# Reviewing a minibinder for the Trypanosoma voltage-dependent anion-selective channel

This site on the Trypanosoma voltage-dependent anion-selective channel is a broad, largely hydrophobic surface of beta strands. The chemical problem is to cover it with a 69-residue, two-helix minibinder, with few charged groups to guide the fit.

Target sequence: MFAPAKSLVLYKDYHKDAKDLLTKNYSSAQKWKLESKFKGPKDKLILNPTVTSDGAFSTDLEYTISQCGAALKGTYATSTSNVTGTVTYHYKGHKIEGVVNKNGNYEVSHEGNFQGLLSLHEKLTKKTLEVGAGTAIGPYCSVGCGALYNLGAKGNCDWTASCRYARCGYTAAVRTNKLNTYTTSITARVPKCPHRVVVGAEVVCGRGQPWTGVVGVEADCVLVKGNVLKARVNKKLEWAAVYIAKLIDNWTVAVTVDKSLKPGVLITHS

Starting binder: GDDRHEIEKEIKEFFEEELKQLDELEEALEELAENSNFPDDVLKMILEAIRAMIKVWRQIAKPFMKFLQ

All structures and mutation effects here come from computational prediction, not measurement. Mutations are in the binder, and residues with three-letter names are the target's unless marked otherwise. Each mutant is compared with the parent sequence, the best design so far.

1. Glutamate 13 to arginine, glutamate 48 to asparagine and alanine 52 to glycine come first. Position 13 has no steady partner; the others touch Trp32, glutamate 48 with a hydrogen bond. Predicted affinity falls sharply, and no reliable pose emerges. Lost support around Trp32 may be responsible, along with glycine's tendency to loosen helices.

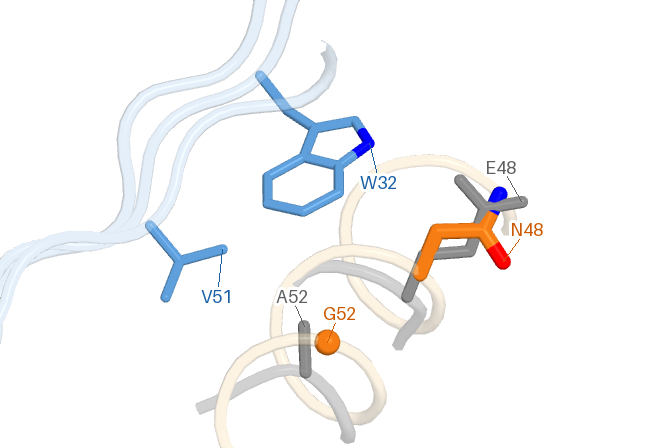
Glutamate 48 to asparagine and alanine 52 to glycine beside Trp32 and Val51, with old side chains gray, new ones orange and target residues blue. The close-ups each come from a single predicted structure, whose polar contacts are dashed; only those that persist from model to model count as bonds in the text.

2. Glutamate 18 to lysine, leucine 22 to tyrosine and methionine 45 to phenylalanine alter, respectively, a Phe38 contact, an unengaged position and a contact spanning Gln30, Trp32, Pro263 and Val265. Predicted binding is reduced. The tyrosine hydrogen-bonds to Ser36 and meets Phe38 and Trp251, but position 45 loses Pro263 and binder Ile46 loses Leu247. A rigid ring may fit position 45 less well than flexible methionine.

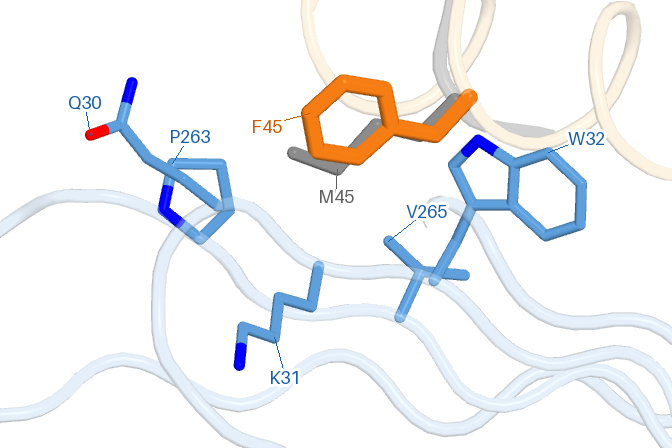
Methionine 45 to phenylalanine, near Gln30, Trp32, Pro263 and Val265.

3. Isoleucine 7 to valine shortens a side chain touching Tyr63, and glutamate 48 to phenylalanine replaces the hydrogen-bond partner of Trp32. The modelled interaction gets much weaker, with the binder's placement uncertain. Phenylalanine's inability to keep that bond is a plausible cause.

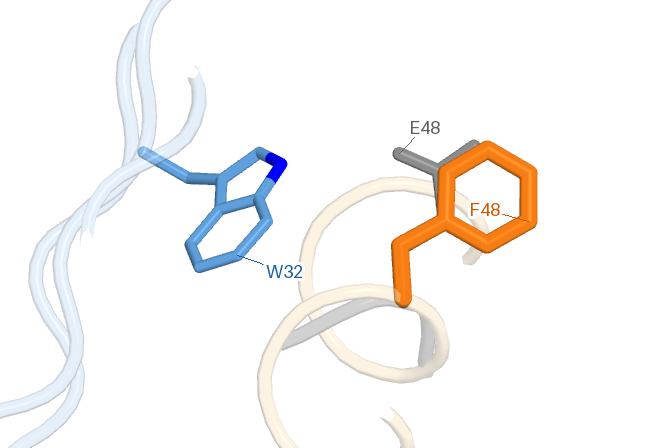
Glutamate 48 to phenylalanine, beside Trp32.

4. Glutamate 10 to asparagine, isoleucine 50 to alanine and alanine 52 to glycine affect a salt bridge with Lys44, glancing contacts with Leu34 and Leu247, and packing against Trp32. This mutant is expected to be a far weaker binder and cannot be placed reliably. Trimming two side chains may destabilize the second helix.

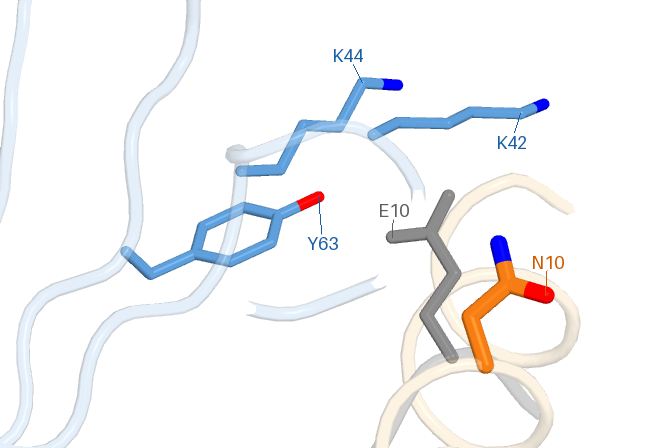
Glutamate 10 to asparagine, overlaid on the parent's pose near Lys42, Lys44 and Tyr63.

5. Phenylalanine 14 to threonine changes a residue lying against Phe38, Lys39, Gly40, Leu45 and Leu47. Leucine 25 to methionine, at Trp251, and alanine 49 to methionine, at Trp32 and Leu34, accompany it. Predicted affinity falls steeply, leaving no dependable structure. Losing the ring or crowding position 49 could each explain this.

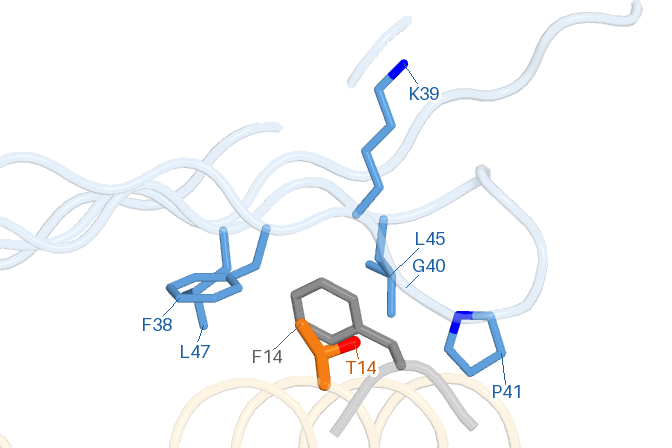
Phenylalanine 14 to threonine, near Phe38, Leu45 and Leu47.

6. Alanine 28 to leucine, valine 42 to phenylalanine and alanine 52 to tryptophan all add bulk. Position 28 is unengaged, 42 touches Val255 and Pro263, and 52 touches Trp32. Predicted binding is greatly reduced, and the pose is unresolved. The rings may not fit where small residues sit against the target.

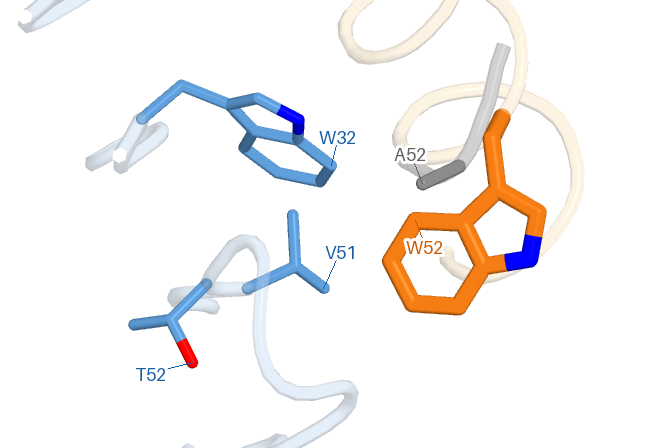
Alanine 52 to tryptophan, overlaid on the parent's pose near Trp32, Val51 and Thr52.

7. Glutamate 10 to leucine, leucine 32 to methionine and glutamate 48 to lysine change the partners of Lys44, Leu247 and Trp32. The modelled interaction gets weaker. The leucine meets Pro41, the methionine only grazes Leu247, and the lysine rests on Trp32. Losing both the salt bridge and the hydrogen bond probably outweighs the packing gained elsewhere.

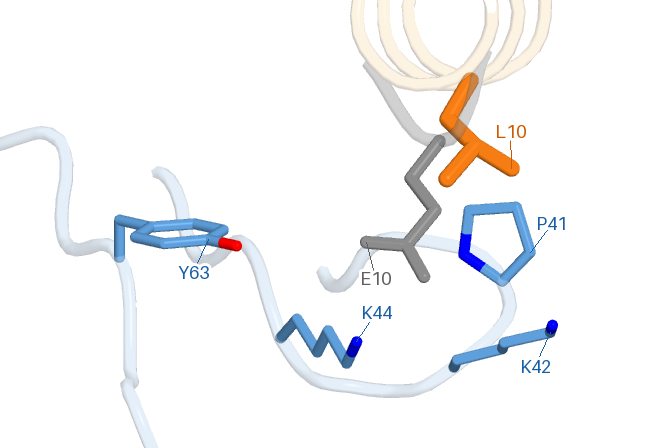
Glutamate 10 to leucine, near Pro41, Lys44 and Tyr63.

8. Isoleucine 7 to tyrosine and aspartate 41 to valine alter contacts with Tyr63 and Pro263, while leucine 22 to tryptophan enlarges an unengaged residue. Predicted binding is essentially unchanged. The tryptophan reaches Phe38 and Trp251 and the valine keeps Pro263, but the tyrosine leaves Tyr63 and binder Ile46 leaves Leu247. Gains and losses may cancel, and the parent sequence stays.

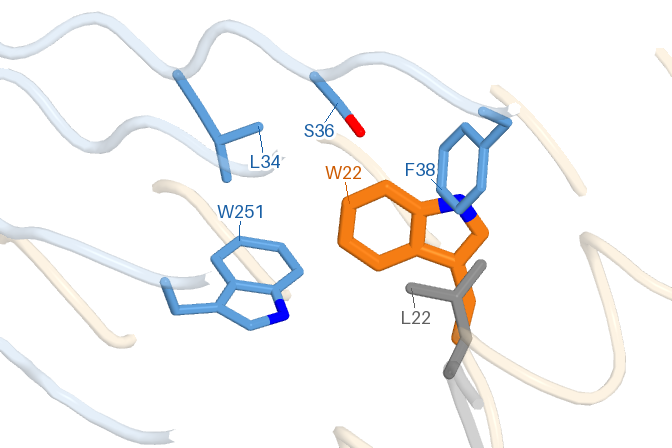
Leucine 22 to tryptophan, near Phe38 and Trp251.

9. Phenylalanine 14 to tryptophan, isoleucine 46 to asparagine and alanine 49 to isoleucine come together. The old residues cover the Phe38 patch; Leu247, Val253 and Ile267; and Trp32 and Leu34. Predicted affinity falls a long way, with no trustworthy pose. A polar amide on a hydrophobic patch is a likely cost, as is the added bulk.

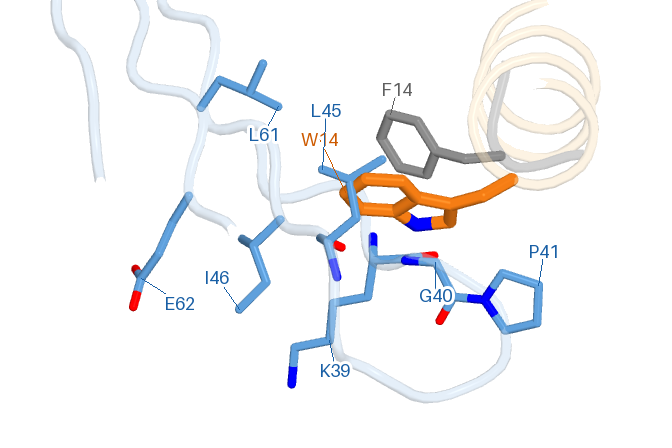
Phenylalanine 14 to tryptophan, overlaid on the parent's pose near Lys39, Gly40, Leu45 and Leu61.

10. Methionine 45 to isoleucine and alanine 49 to isoleucine change neighbors of Trp32; methionine 53 to valine shortens a contact with Leu34, Pro49, Thr50 and Val51. A much weaker binder is expected, and its placement is unclear. Beta-branched side chains may suit this helix and its packing poorly.

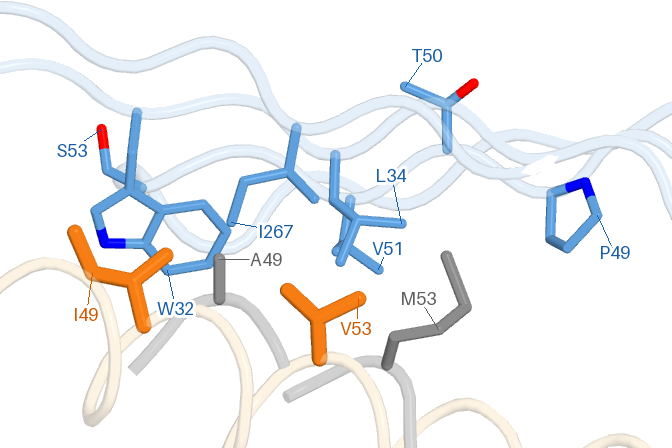
Methionine 53 to valine and alanine 49 to isoleucine, overlaid on the parent's pose near Trp32, Leu34, Pro49 and Val51.

11. Leucine 32 to methionine, methionine 53 to phenylalanine and valine 56 to glutamate alter contacts with Leu247, the Pro49 patch, and Val51 and Phe57. Predicted affinity rises, and this becomes the parent sequence. The ring spans Leu34, Ser36, Phe38, Pro49, Val51 and Trp251, while positions 32 and 56 keep Leu247 and Phe57. The ring's reach may explain the gain, though no mutation is isolated.

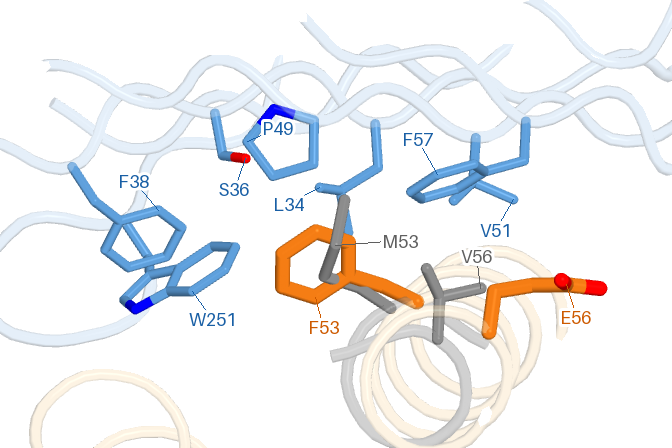
Methionine 53 to phenylalanine and valine 56 to glutamate, near Leu34, Phe38, Phe57 and Trp251.

12. Glutamate 10 to arginine changes a residue now only brushing Leu45 and Tyr63, phenylalanine 53 to methionine removes the new ring, and glutamate 56 to tryptophan enlarges a Phe57 contact. Predicted binding is reduced. The arginine grazes Pro41 and the tryptophan adds Val51 and Thr78, but position 53 loses Ser36, Phe38 and Trp251, again suggesting that its ring matters.

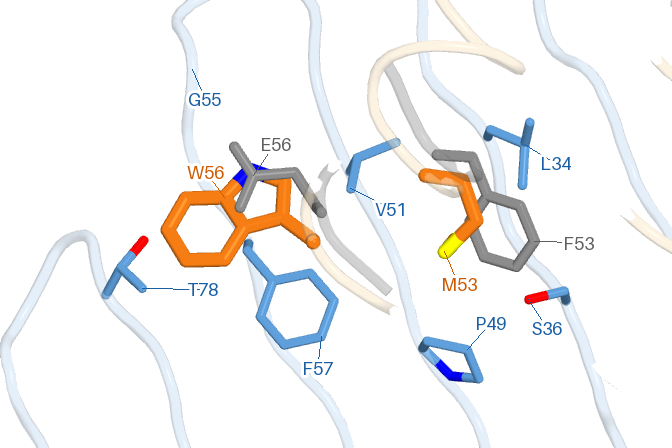
Phenylalanine 53 to methionine and glutamate 56 to tryptophan, near Leu34, Val51, Phe57 and Thr78.

13. Phenylalanine 14 to arginine, phenylalanine 38 to leucine and glutamate 48 to tyrosine affect the patch around Leu45 and Leu47, the binder loop's contact with Tyr243, Val253 and Val255, and the Trp32 hydrogen bond. The modelled interaction gets far weaker, without a credible pose. Burying charge at 14 and disturbing that bond are both plausible causes.

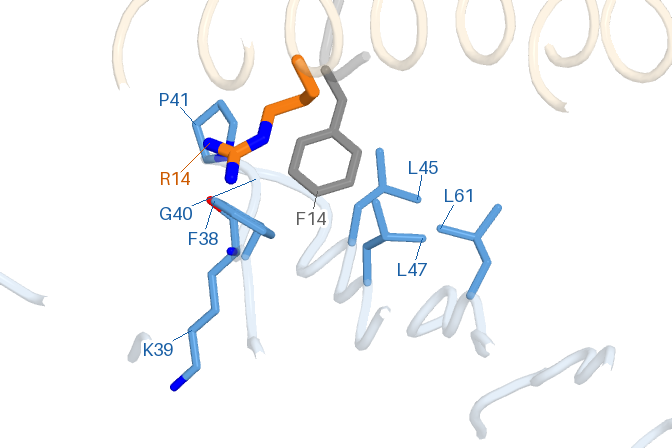
Phenylalanine 14 to arginine, overlaid on the parent's pose near target Phe38, Leu45, Leu47 and Leu61.

14. Aspartate 41 to glycine and alanine 49 to glycine remove side chains touching Pro263 and Trp32; proline 63 to phenylalanine changes an unengaged position. Predicted affinity holds about level, so the parent sequence stays. Positions 41 and 63 make no steady contact, and 49 skims Trp32, Leu34 and Ile267. Position 49 seems to tolerate shrinking better than growth.

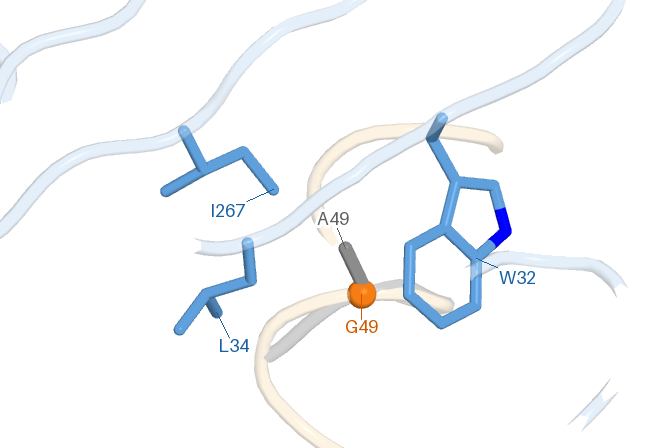
Alanine 49 to glycine, near Trp32, Leu34 and Ile267.

15. Glutamate 18 to isoleucine changes a contact with target Phe38, and alanine 28 to glutamate adds charge at an unengaged position. Predicted binding is improved, and both mutations carry forward. The isoleucine keeps Phe38, while the glutamate just brushes Ile248. The contacts explain little, but a hydrophobic side chain probably suits that ring better than a charged one.

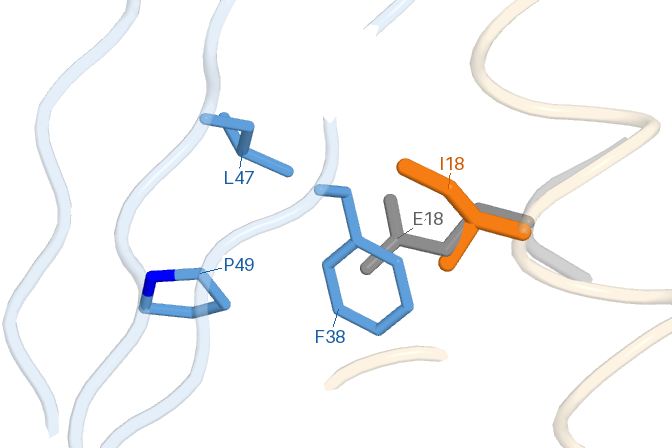
Glutamate 18 to isoleucine, near target Phe38, Leu47 and Pro49.

16. Isoleucine 46 to valine trims the contact with Leu247, Val253 and Ile267, while tryptophan 57 to methionine and isoleucine 60 to phenylalanine change partners of target Leu47 and Phe57. The modelled interaction gets stronger, giving a new parent sequence. The valine loses Leu247, but the methionine covers Leu47, Pro49 and Phe57, and the phenylalanine Leu47, Phe57 and Thr59. Moving aromatic bulk one turn along the helix may improve the fit.

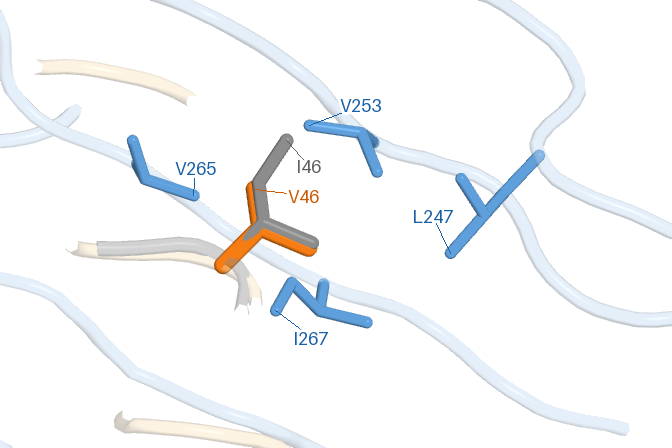
Isoleucine 46 to valine, near Leu247, Val253 and Ile267.

17. Leucine 43 to methionine and lysine 44 to glutamate change residues without steady partners. Predicted binding is about the same, and neither is kept. The methionine grazes Leu247 and the glutamate stays free, suggesting that both are peripheral.

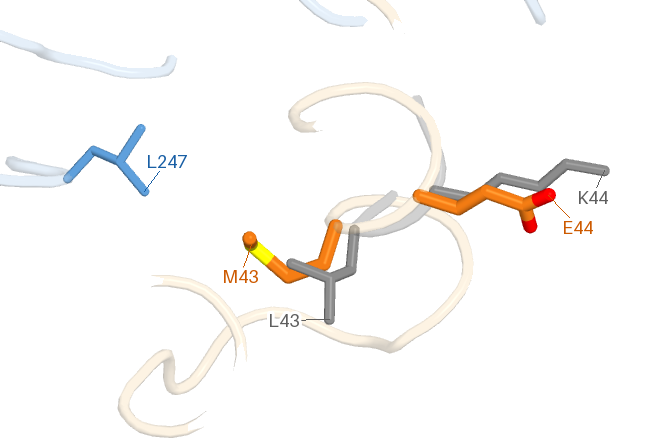
Leucine 43 to methionine and lysine 44 to glutamate, with Leu247.

18. Glutamine 21 to arginine alters light contacts with target Phe38 and His269; methionine 65 to isoleucine changes an unengaged residue. Predicted affinity hardly moves, and the parent sequence stays. The arginine only skims Phe38 and the isoleucine finds no partner, so neither appears to contribute much.

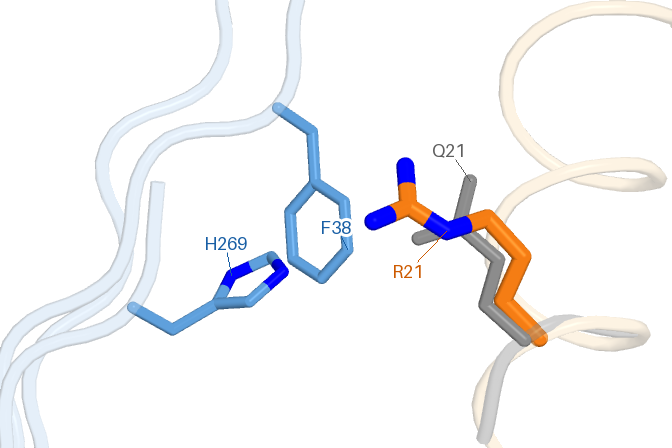
Glutamine 21 to arginine, near target Phe38 and His269.

The best design is mutant 16, which includes the mutations of mutants 11 and 15 and is expected to be a far stronger binder than the start.

Final sequence: GDDRHEIEKEIKEFFEEILKQLDELEEELEEMAENSNFPDDVLKMVLEAIRAFIKEMRQFAKPFMKFLQ

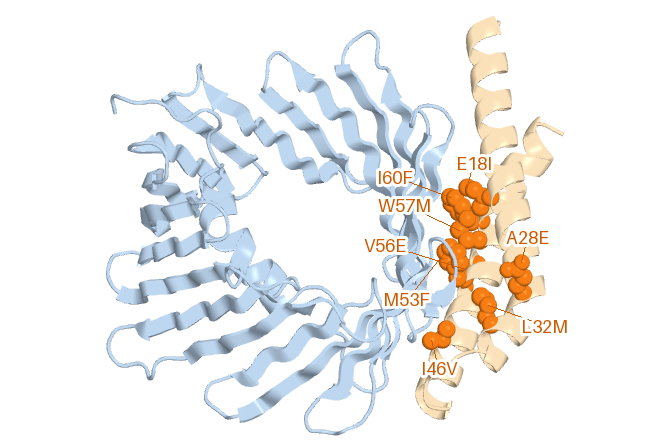
The final complex, with the target pale blue, the binder pale orange and side chains that differ from the start as orange spheres.

The predictions favor broad hydrophobic coverage: binder Phe14 on the Leu45 and Leu47 patch, binder Ile18 on target Phe38, binder Phe53 reaching from Leu34 to Trp251, and binder Met57 and Phe60 over target Leu47 and Phe57. Around target Trp32, they favor flexible methionine at binder position 45, hydrogen-bonding glutamate at 48, a small residue at 49 and alanine at 52. Modest aliphatic side chains suit 42 and 46. They argue against polar residues at 14 or 46, bulk at 42, 49 or 52, glycine at 52 and replacing glutamate 48. Because every mutant combines mutations, these preferences for single positions remain inferences.